Mutating a nanobody against a Nocardioides SseB family protein

The starting design is a nanobody that lays its CDR3 along a strand of the target, an SseB family protein from Nocardioides, while CDR2 rests against a helix. All structures and effects on binding here come from computer prediction, and none is measured.

Target sequence: MIRDNAVLRSEIQLVHAGVADGESLVESLRRSELLVPSAADGAPLTTELDGVLWVLAFTSEQALAVYADARGAVTRSTYFLTLPGSLLQDVALPALGRPGGIAVDLGSAFPMLFPAAEPVVEAVA

Starting nanobody: QVQLVESGGGLVQAGGSLRLSCAASGRPQSIAIVGWFRQAPGKERDIVAAIVGPGNPPYYADSVKGRFTISRDNAKNTVYLQMNSLKPEDTAVYYCNAETGRKIDDGPKNSWGQGTQVTVSS

The predicted pose of the binder on its target:
Amino acid sequence: MIRDNAVLRSEIQLVHAGVADGESLVESLRRSELLVPSAADGAPLTTELDGVLWVLAFTSEQALAVYADARGAVTRSTYFLTLPGSLLQDVALPALGRPGGIAVDLGSAFPMLFPAAEPVVEAVA
Amino acid sequence: QVQLVESGGGLVQAGGSLRLSCAASGRPQSIAIVGWFRQAPGKERDIVAAIVGPGNPPYYADSVKGRFTISRDNAKNTVYLQMNSLKPEDTAVYYCNAETGRKIDDGPKNSWGQGTQVTVSS
């Protein structure tokens, strides 16, 4: 069963605290439901960090709201989708031309970047 | 909210074919993603196939590429999964789900349905 975000959030916090090396983070992301802010047509929103585009994802409505309040742009007339991280990685990233990866809980106390550049590239039919 | 009902499952011999249906009721809207998922006993629910907005090719998991086809009939408000060349490892409960988006504080997201059982005998 696809999990809620509690395992992913806990693992991210343990990595920030220096007590975990993050080996399970990608699998936890893939099994977690993420809140993905989207444009009116359903396209996931991105942000630029150091010249790299990242797809935005959040582990809670509160995390999304904190980010949106700080930026102003996400909350105007924009919806969010709730989808598994596996779908975000395997479908949304390729459809967007493969940006640099997924940025989780950006603007929070425990942000985490999940780069796309190292994963095995698979053909999508 | 959109209500989704899966149907079309059953028992089929290996090499056989089956077509699953996902009927939407209520108020279908701009659907960003609609997908078929499956869960075998003792395993996590995994994505099988998805339609990601208009203009994009459908997504398929590697294990089903070339055998399964997802399609949508807007007139019937129904999404299909055509499953050909079925294998025993395709045995699972199959679910459909659609994501239409919501705003912060809009209330609960769509829930999973009961699914439809597909059993492929060798």

Numbering is sequential along each chain, with no antibody scheme. The binder's CDR3 follows target Tyr79 to Thr82 and reaches over to Glu61, Leu64 and Ala65. In CDR1, Ala32 and Ile33 cover target Leu81, Leu83 and Leu87, while Val52 and Tyr59 of CDR2 meet target Val91. Mutations are always in the binder, and each mutant is built on the best design so far.

The first mutant has tyrosine in place of Lys103, which lies against target Tyr79, and serine in place of Lys109, which touches target Thr82 and forms a salt bridge with Glu33. Compared with the start, it shows a predicted loss of affinity. No reliable pose emerges, so removing the salt bridge is only a possible explanation.

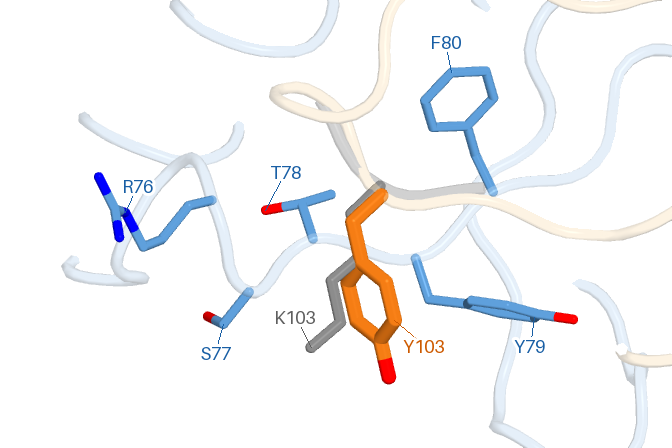
Tyrosine in place of Lys103 near target Tyr79 and Phe80, with the old side chain gray, the new one orange and target residues blue. In every panel, a dashed line is a polar contact in that particular model; the description keeps to bonds found in a majority of the models.

Tyrosine in place of Lys103 now comes with tryptophan in place of Glu99, a CDR3 residue that touches target Leu81 and hydrogen bonds to the backbone of Thr82. The pair seems to hurt predicted binding. The pose is again uncertain. Tryptophan may be too bulky beside the strand, although the tyrosine common to both mutants could also be responsible.

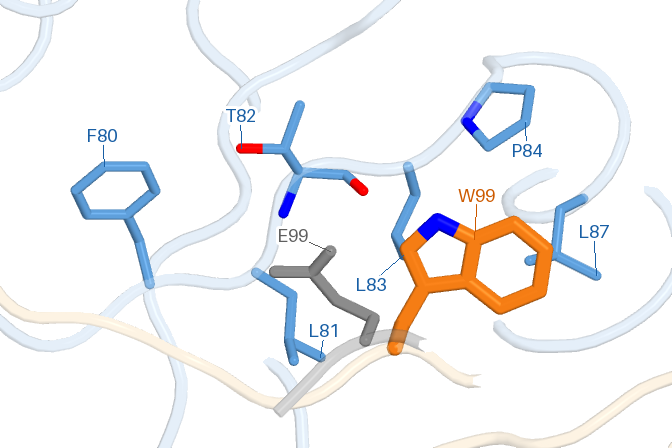
Tryptophan in place of Glu99, with target Leu81, Thr82 and Leu83.

Next come leucine in place of Pro58, a CDR2 residue with no steady contact, and lysine in place of Arg102. That arginine forms a salt bridge with target Glu61, lies against Phe80 and pairs with its backbone. Next to the start, this mutant is predicted to bind far worse. Keeping the positive charge is not enough here, but without a dependable pose the cause stays open.

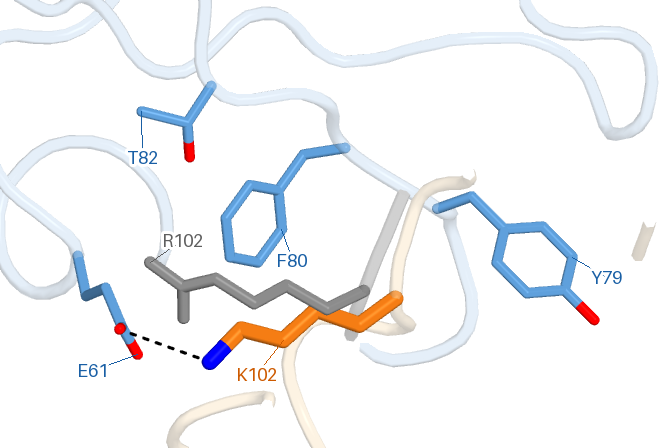
Lysine in place of Arg102, with target Glu61 and Phe80.

Another mutant has threonine in place of Tyr59, which rests on target Asp90 and Val91, and arginine in place of Lys109, the partner of target Glu33. One would expect it to bind more weakly than the start. It cannot be placed with confidence, though threonine is plausibly too short to cover the helix as the ring does.

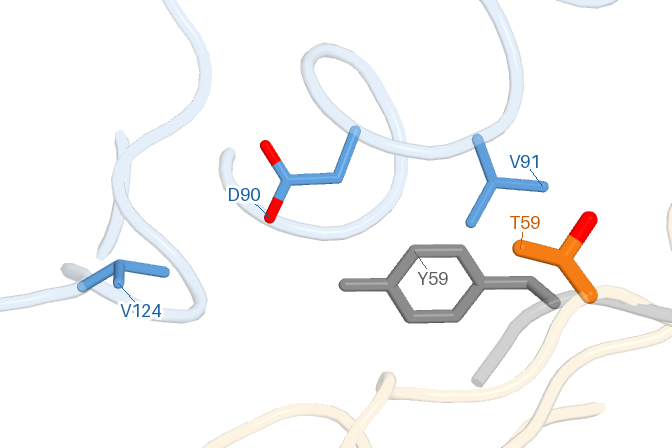
Threonine in place of Tyr59, with target Asp90 and Val91.

Now take proline in place of Gly101, which only grazes target Tyr79, Phe80 and Leu81, with arginine in place of Lys103 beside Tyr79. With the start as the baseline, this raises predicted affinity, and both mutations carry forward. Pro101 nestles against target Ala40, Tyr79 and Leu81, and Arg103 adds Ser77 to its Tyr79 contact, although framework Glu44 loses a salt bridge to target Arg31. Proline probably fills empty space while stiffening the loop, but the credit could be shared.

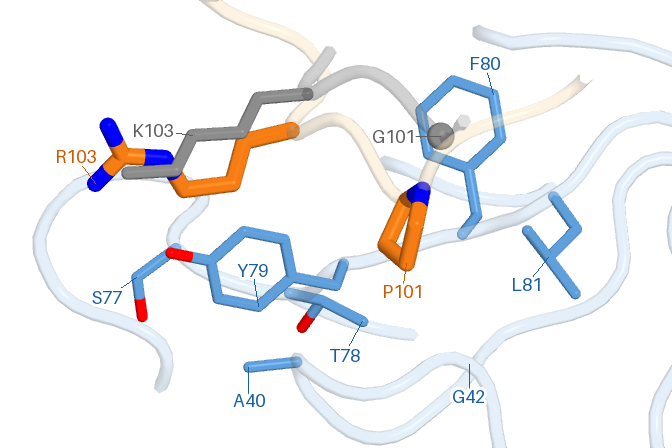
Proline in place of Gly101 and arginine in place of Lys103, with target Ala40, Ser77, Tyr79 and Leu81.

The next mutant has aspartate in place of Glu99, asparagine in place of Pro101 and glycine in place of Arg103, all residues lying along the target strand between Tyr79 and Thr82. Its interface is predicted to bind far worse than that of the best design so far. No trustworthy pose results. A shorter reach at 99, a polar group at 101 and no side chain at 103 could each loosen the grip.

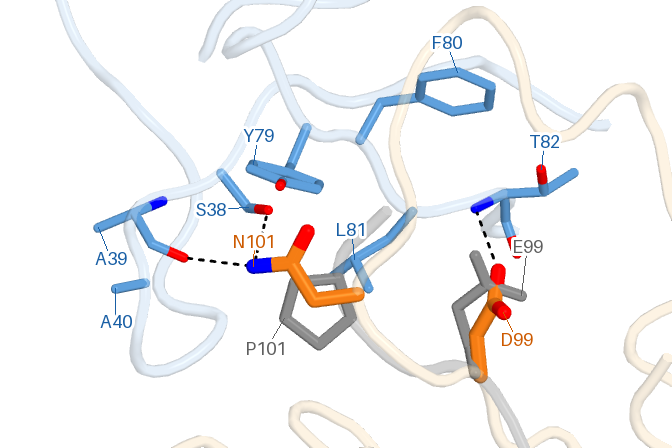
Asparagine in place of Pro101 and aspartate in place of Glu99, with target Ala40, Tyr79, Leu81 and Thr82.

Then comes methionine in place of Pro101, which sits against target Ala40, Tyr79 and Leu81, with isoleucine in place of Arg102, the partner of target Glu61 and Phe80. Compared with the best design so far, this mutant shows a large predicted loss of affinity. Its pose is unresolved, but hydrophobic side chains alone apparently do not satisfy this stretch.

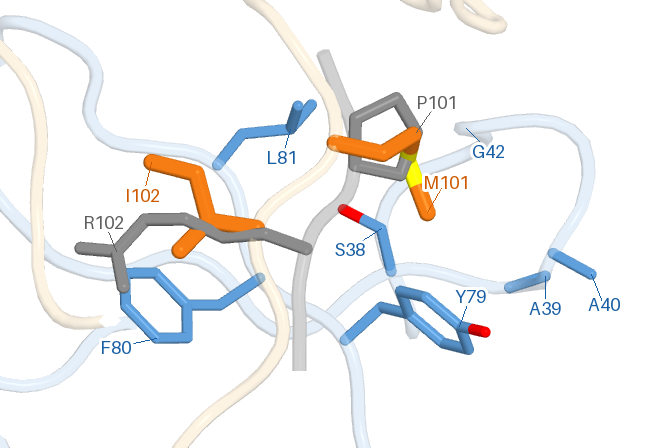
Methionine in place of Pro101 and isoleucine in place of Arg102, with target Tyr79, Phe80 and Leu81.

The following mutant combines leucine in place of Pro57, which has no steady contact, glutamine in place of Glu99, beside target Leu81 and Thr82, and glycine in place of Asp105, which by now touches target Arg76. The set seems to help predicted binding, and all of it carries forward. Leu57 reaches target Val91, Gln99 keeps the hydrogen bond to the Thr82 backbone, and the Gly105 backbone bonds to Glu61. Some packing elsewhere goes, including binder Val52 on target Val91, and binder Asp62 ends up near the like-charged target Asp90. Shedding negative charge probably suits this acidic target, though no mutation is isolated.

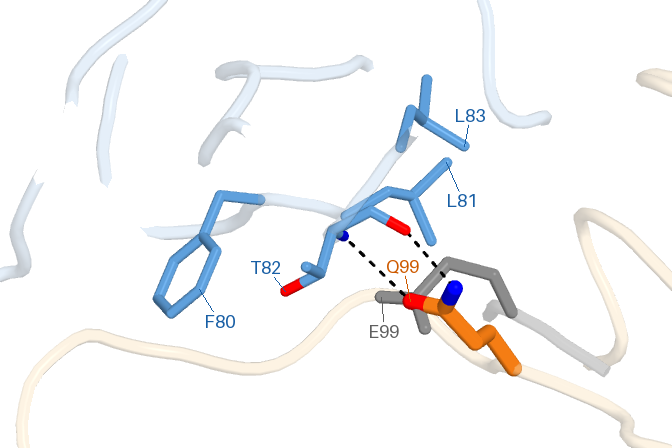
Glutamine in place of Glu99, with target Leu81 and Thr82.

Next are isoleucine in place of Pro101, on target Ala40, Tyr79 and Leu81, and glutamate in place of Arg103, on Tyr79. Next to the best design so far, this mutant is predicted to bind far worse. Both still touch Tyr79, but Ile101 trades Ala40 and Leu81 for Asp41 and Gly42, and the binder framework loses contacts with target Arg3 and Pro84. A poorer fit at 101 and the added negative charge may both contribute.

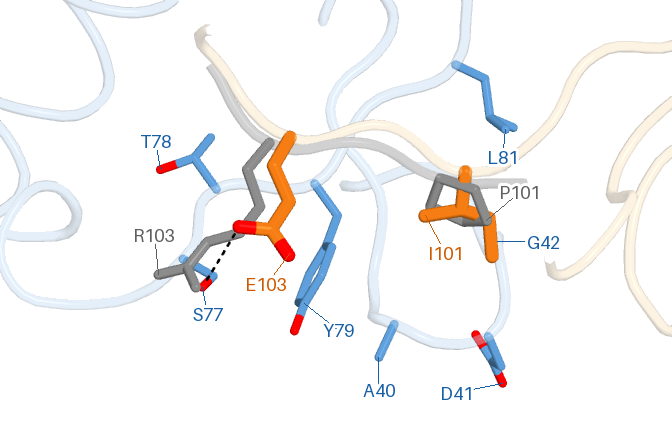
Isoleucine in place of Pro101 and glutamate in place of Arg103, with target Asp41, Gly42, Tyr79 and Leu81.

Another pairing is threonine in place of Pro101, in that same niche, and histidine in place of Arg102, which holds target Glu61 and Phe80. One would expect far weaker binding than with the best design so far. Thr101 keeps Tyr79 and Leu81 but drops Ala40, and His102 keeps Phe80 but loses the salt bridge. With so much retained, proline's hold on the loop shape may be what is missing.

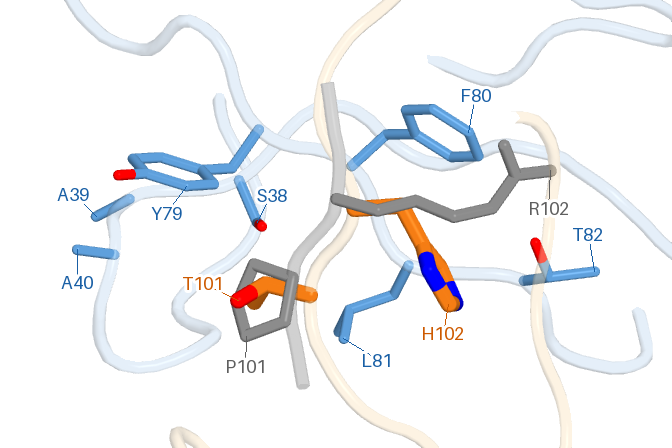
Threonine in place of Pro101 and histidine in place of Arg102, with target Ala40, Tyr79, Phe80 and Leu81.

The next mutant has serine in place of Ile33, which covers target Leu81 and Leu83, and phenylalanine in place of Asn110, which has no steady contact. This keeps predicted affinity at about the baseline, so the best design so far stays. Ser33 merely brushes target Leu83, while Phe110 finds Ile2 and Thr82. Binder Val52 picks up target Leu83, and binder Arg102 swaps its salt bridge for a hydrogen bond to target Thr82. Gains and losses may simply cancel.

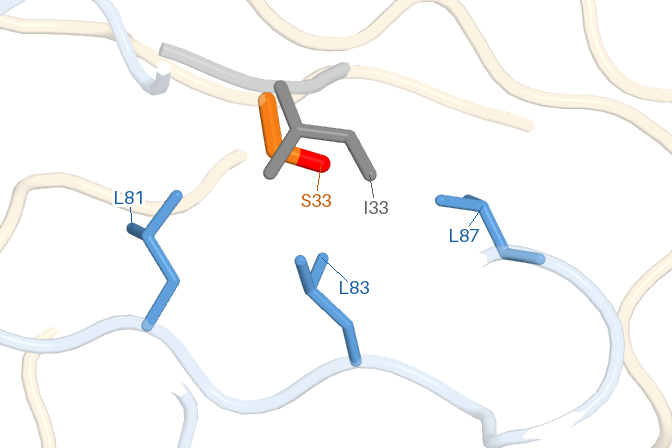
Serine in place of Ile33, with target Leu81, Leu83 and Leu87.

Now consider lysine in place of Pro54, a CDR2 residue touching target Asp41, with alanine in place of Arg102, beside target Glu61 and Phe80. This interface is predicted to bind better than that of the best design so far, and both mutations carry forward. Lys54 hardly reaches Asp41. Ala102 gives up the salt bridge but keeps the backbone pairing and packing with Phe80. Binder Pro108 takes over from Ile104 on that ring, and Gly105 loses its bond to target Glu61. The small side chain may let the loop settle differently.

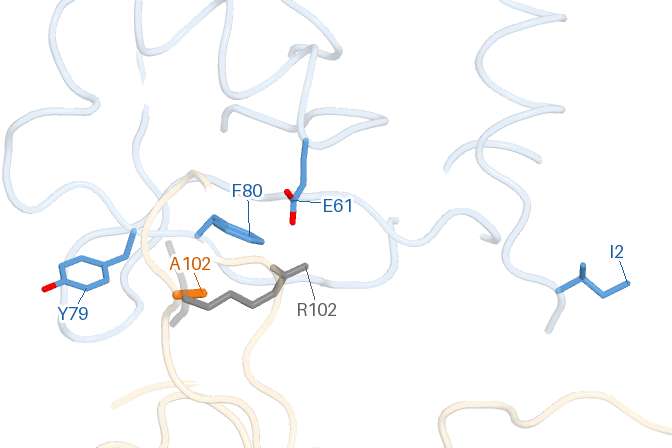
Alanine in place of Arg102, with target Glu61 and Phe80.

The following mutant has glycine in place of Thr100, which just grazes target Leu81, and arginine in place of Ala102, on target Phe80. Compared with the best design so far, it shows a predicted loss of affinity. Gly100 makes only faint contact. The salt bridge to target Glu61 returns, but binder Pro108 leaves Phe80 and binder Arg45 loses its bond to target Arg3. The salt bridge apparently does not pay for the other changes.

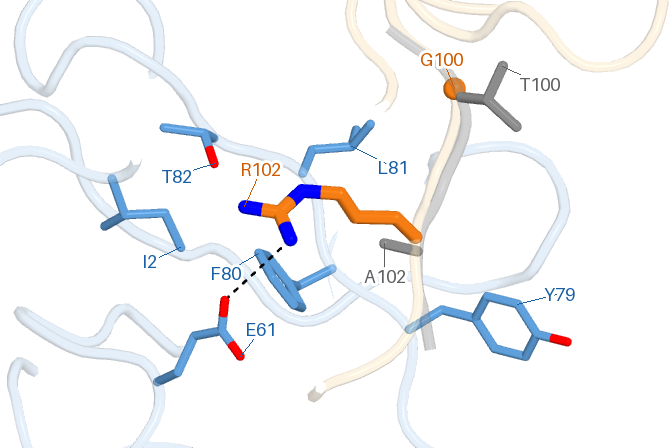
Arginine in place of Ala102 and glycine in place of Thr100, with target Glu61, Phe80 and Leu81.

Arginine in place of Ala102, on target Phe80, also appears with histidine in place of Asn110, which has no steady contact. This pair seems to hurt predicted binding relative to the best design so far. His110 only skims target Met1, Arg102 forms no salt bridge, and binder Pro108 again leaves Phe80. The repeat suggests that arginine competes with Pro108 for room, though neither mutant tests it alone.

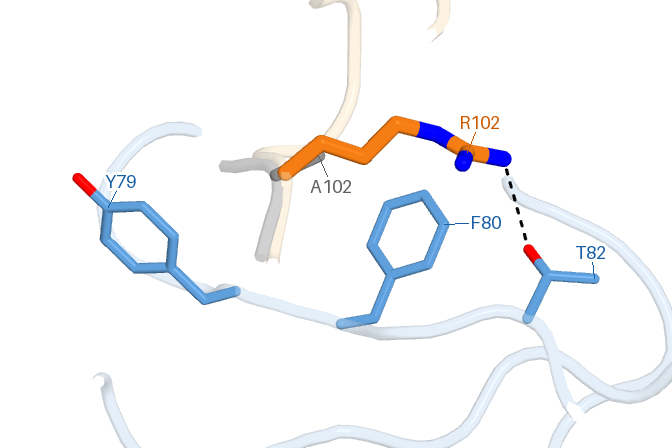
Arginine in place of Ala102, with target Tyr79, Phe80 and Thr82.

Then come phenylalanine in place of Val52, which now rests on target Leu87, and glycine in place of Thr100, at the edge of target Leu81. Next to the best design so far, this mutant is predicted to bind about equally well and is not kept. Phe52 spreads over target Pro44, Leu83, Leu87 and Ala92, while binder Tyr59 loses target Asp90. The patch seems to have room for a ring, with any benefit perhaps offset by that loss or by the glycine.

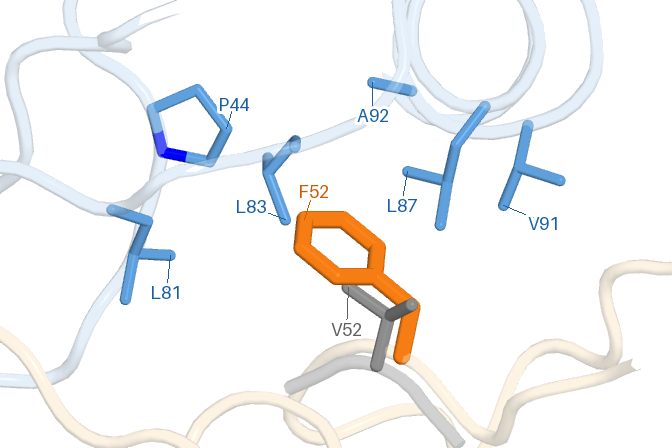
Phenylalanine in place of Val52, with target Pro44, Leu83, Leu87 and Ala92.

Another mutant has isoleucine in place of Thr100, still marginal to target Leu81, and phenylalanine in place of Tyr59, which now hydrogen bonds to target Ser86 and lies across Leu87, Asp90 and Val91. One would expect far weaker binding than with the best design so far. Phe59 retains only Asp90 and Val91, Ile100 adds little, and the framework loses target Arg3 and Pro84. The tyrosine hydroxyl probably helps seat this side of the binder.

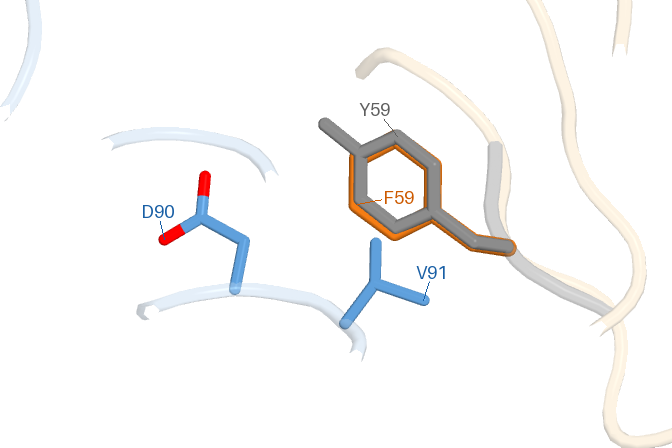
Phenylalanine in place of Tyr59, with target Asp90 and Val91 and the old binder laid onto the new pose.

Next is methionine in place of Pro101, on target Tyr79 and Leu81, with tryptophan in place of Ile104, on target Leu64, Ala65 and Thr78. With the best design so far as the baseline, this greatly lowers predicted affinity. Met101 exchanges Leu81 for Gly42, Trp104 loses Thr78, and the binder shifts, releasing target Arg3 and Pro84. The larger side chains probably push it out of position.

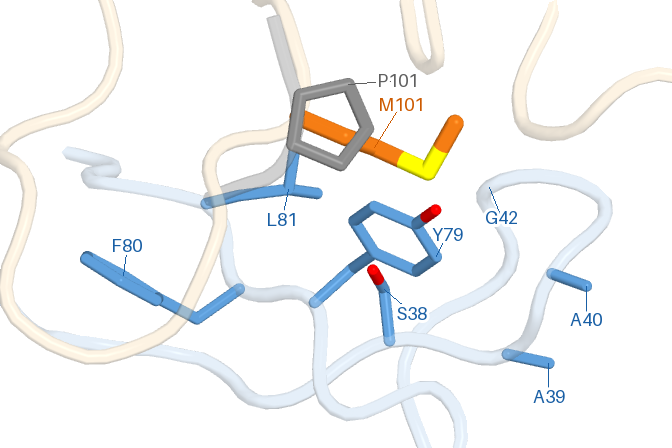
Methionine in place of Pro101, with target Gly42, Tyr79 and Leu81.

The best design overall carries Lys54, Leu57, Gln99, Pro101, Ala102, Arg103 and Gly105. It is predicted to bind far better than the start, with moderate confidence in the interface.

Final nanobody: QVQLVESGGGLVQAGGSLRLSCAASGRPQSIAIVGWFRQAPGKERDIVAAIVGKGNLPYYADSVKGRFTISRDNAKNTVYLQMNSLKPEDTAVYYCNAQTPARIGDGPKNSWGQGTQVTVSS

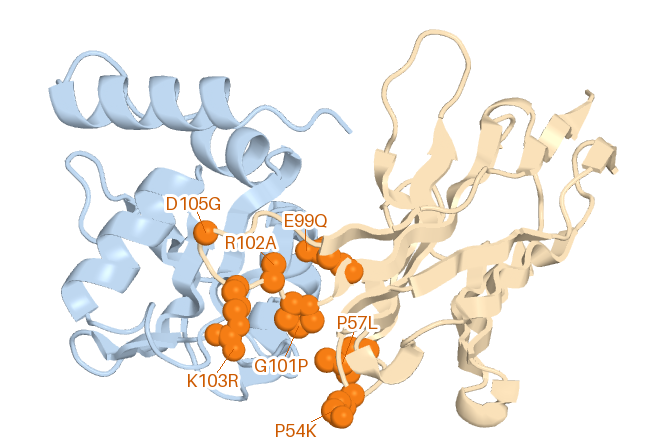
The whole final complex, with the target pale blue, the binder pale orange and side chains that differ from the start as orange spheres.

The predictions favor a CDR3 that fits closely along the target strand from Tyr79 to Thr82. That means binder Gln99 bonding to the Thr82 backbone, Pro101 against Tyr79 and Leu81, a small residue at 102 pairing with the Phe80 backbone, and Arg103 alongside Tyr79. Binder Pro108 rests on target Phe80, and Ile104 covers Leu64 and Ala65. On the target helix, they favor hydrophobic side chains at binder positions 52 and 57, over Leu87 and Val91, and tyrosine at 59 to reach Ser86.

They argue against replacing binder Pro101, since every mutant doing so is predicted to bind far worse, and against losing the Tyr59 hydroxyl, adding negative charge at 103 or putting tryptophan at 99 or 104. A salt bridge from position 102 to target Glu61 appears dispensable. Because the mutations always come in groups, each preference is an inference, with proline at 101 the best supported.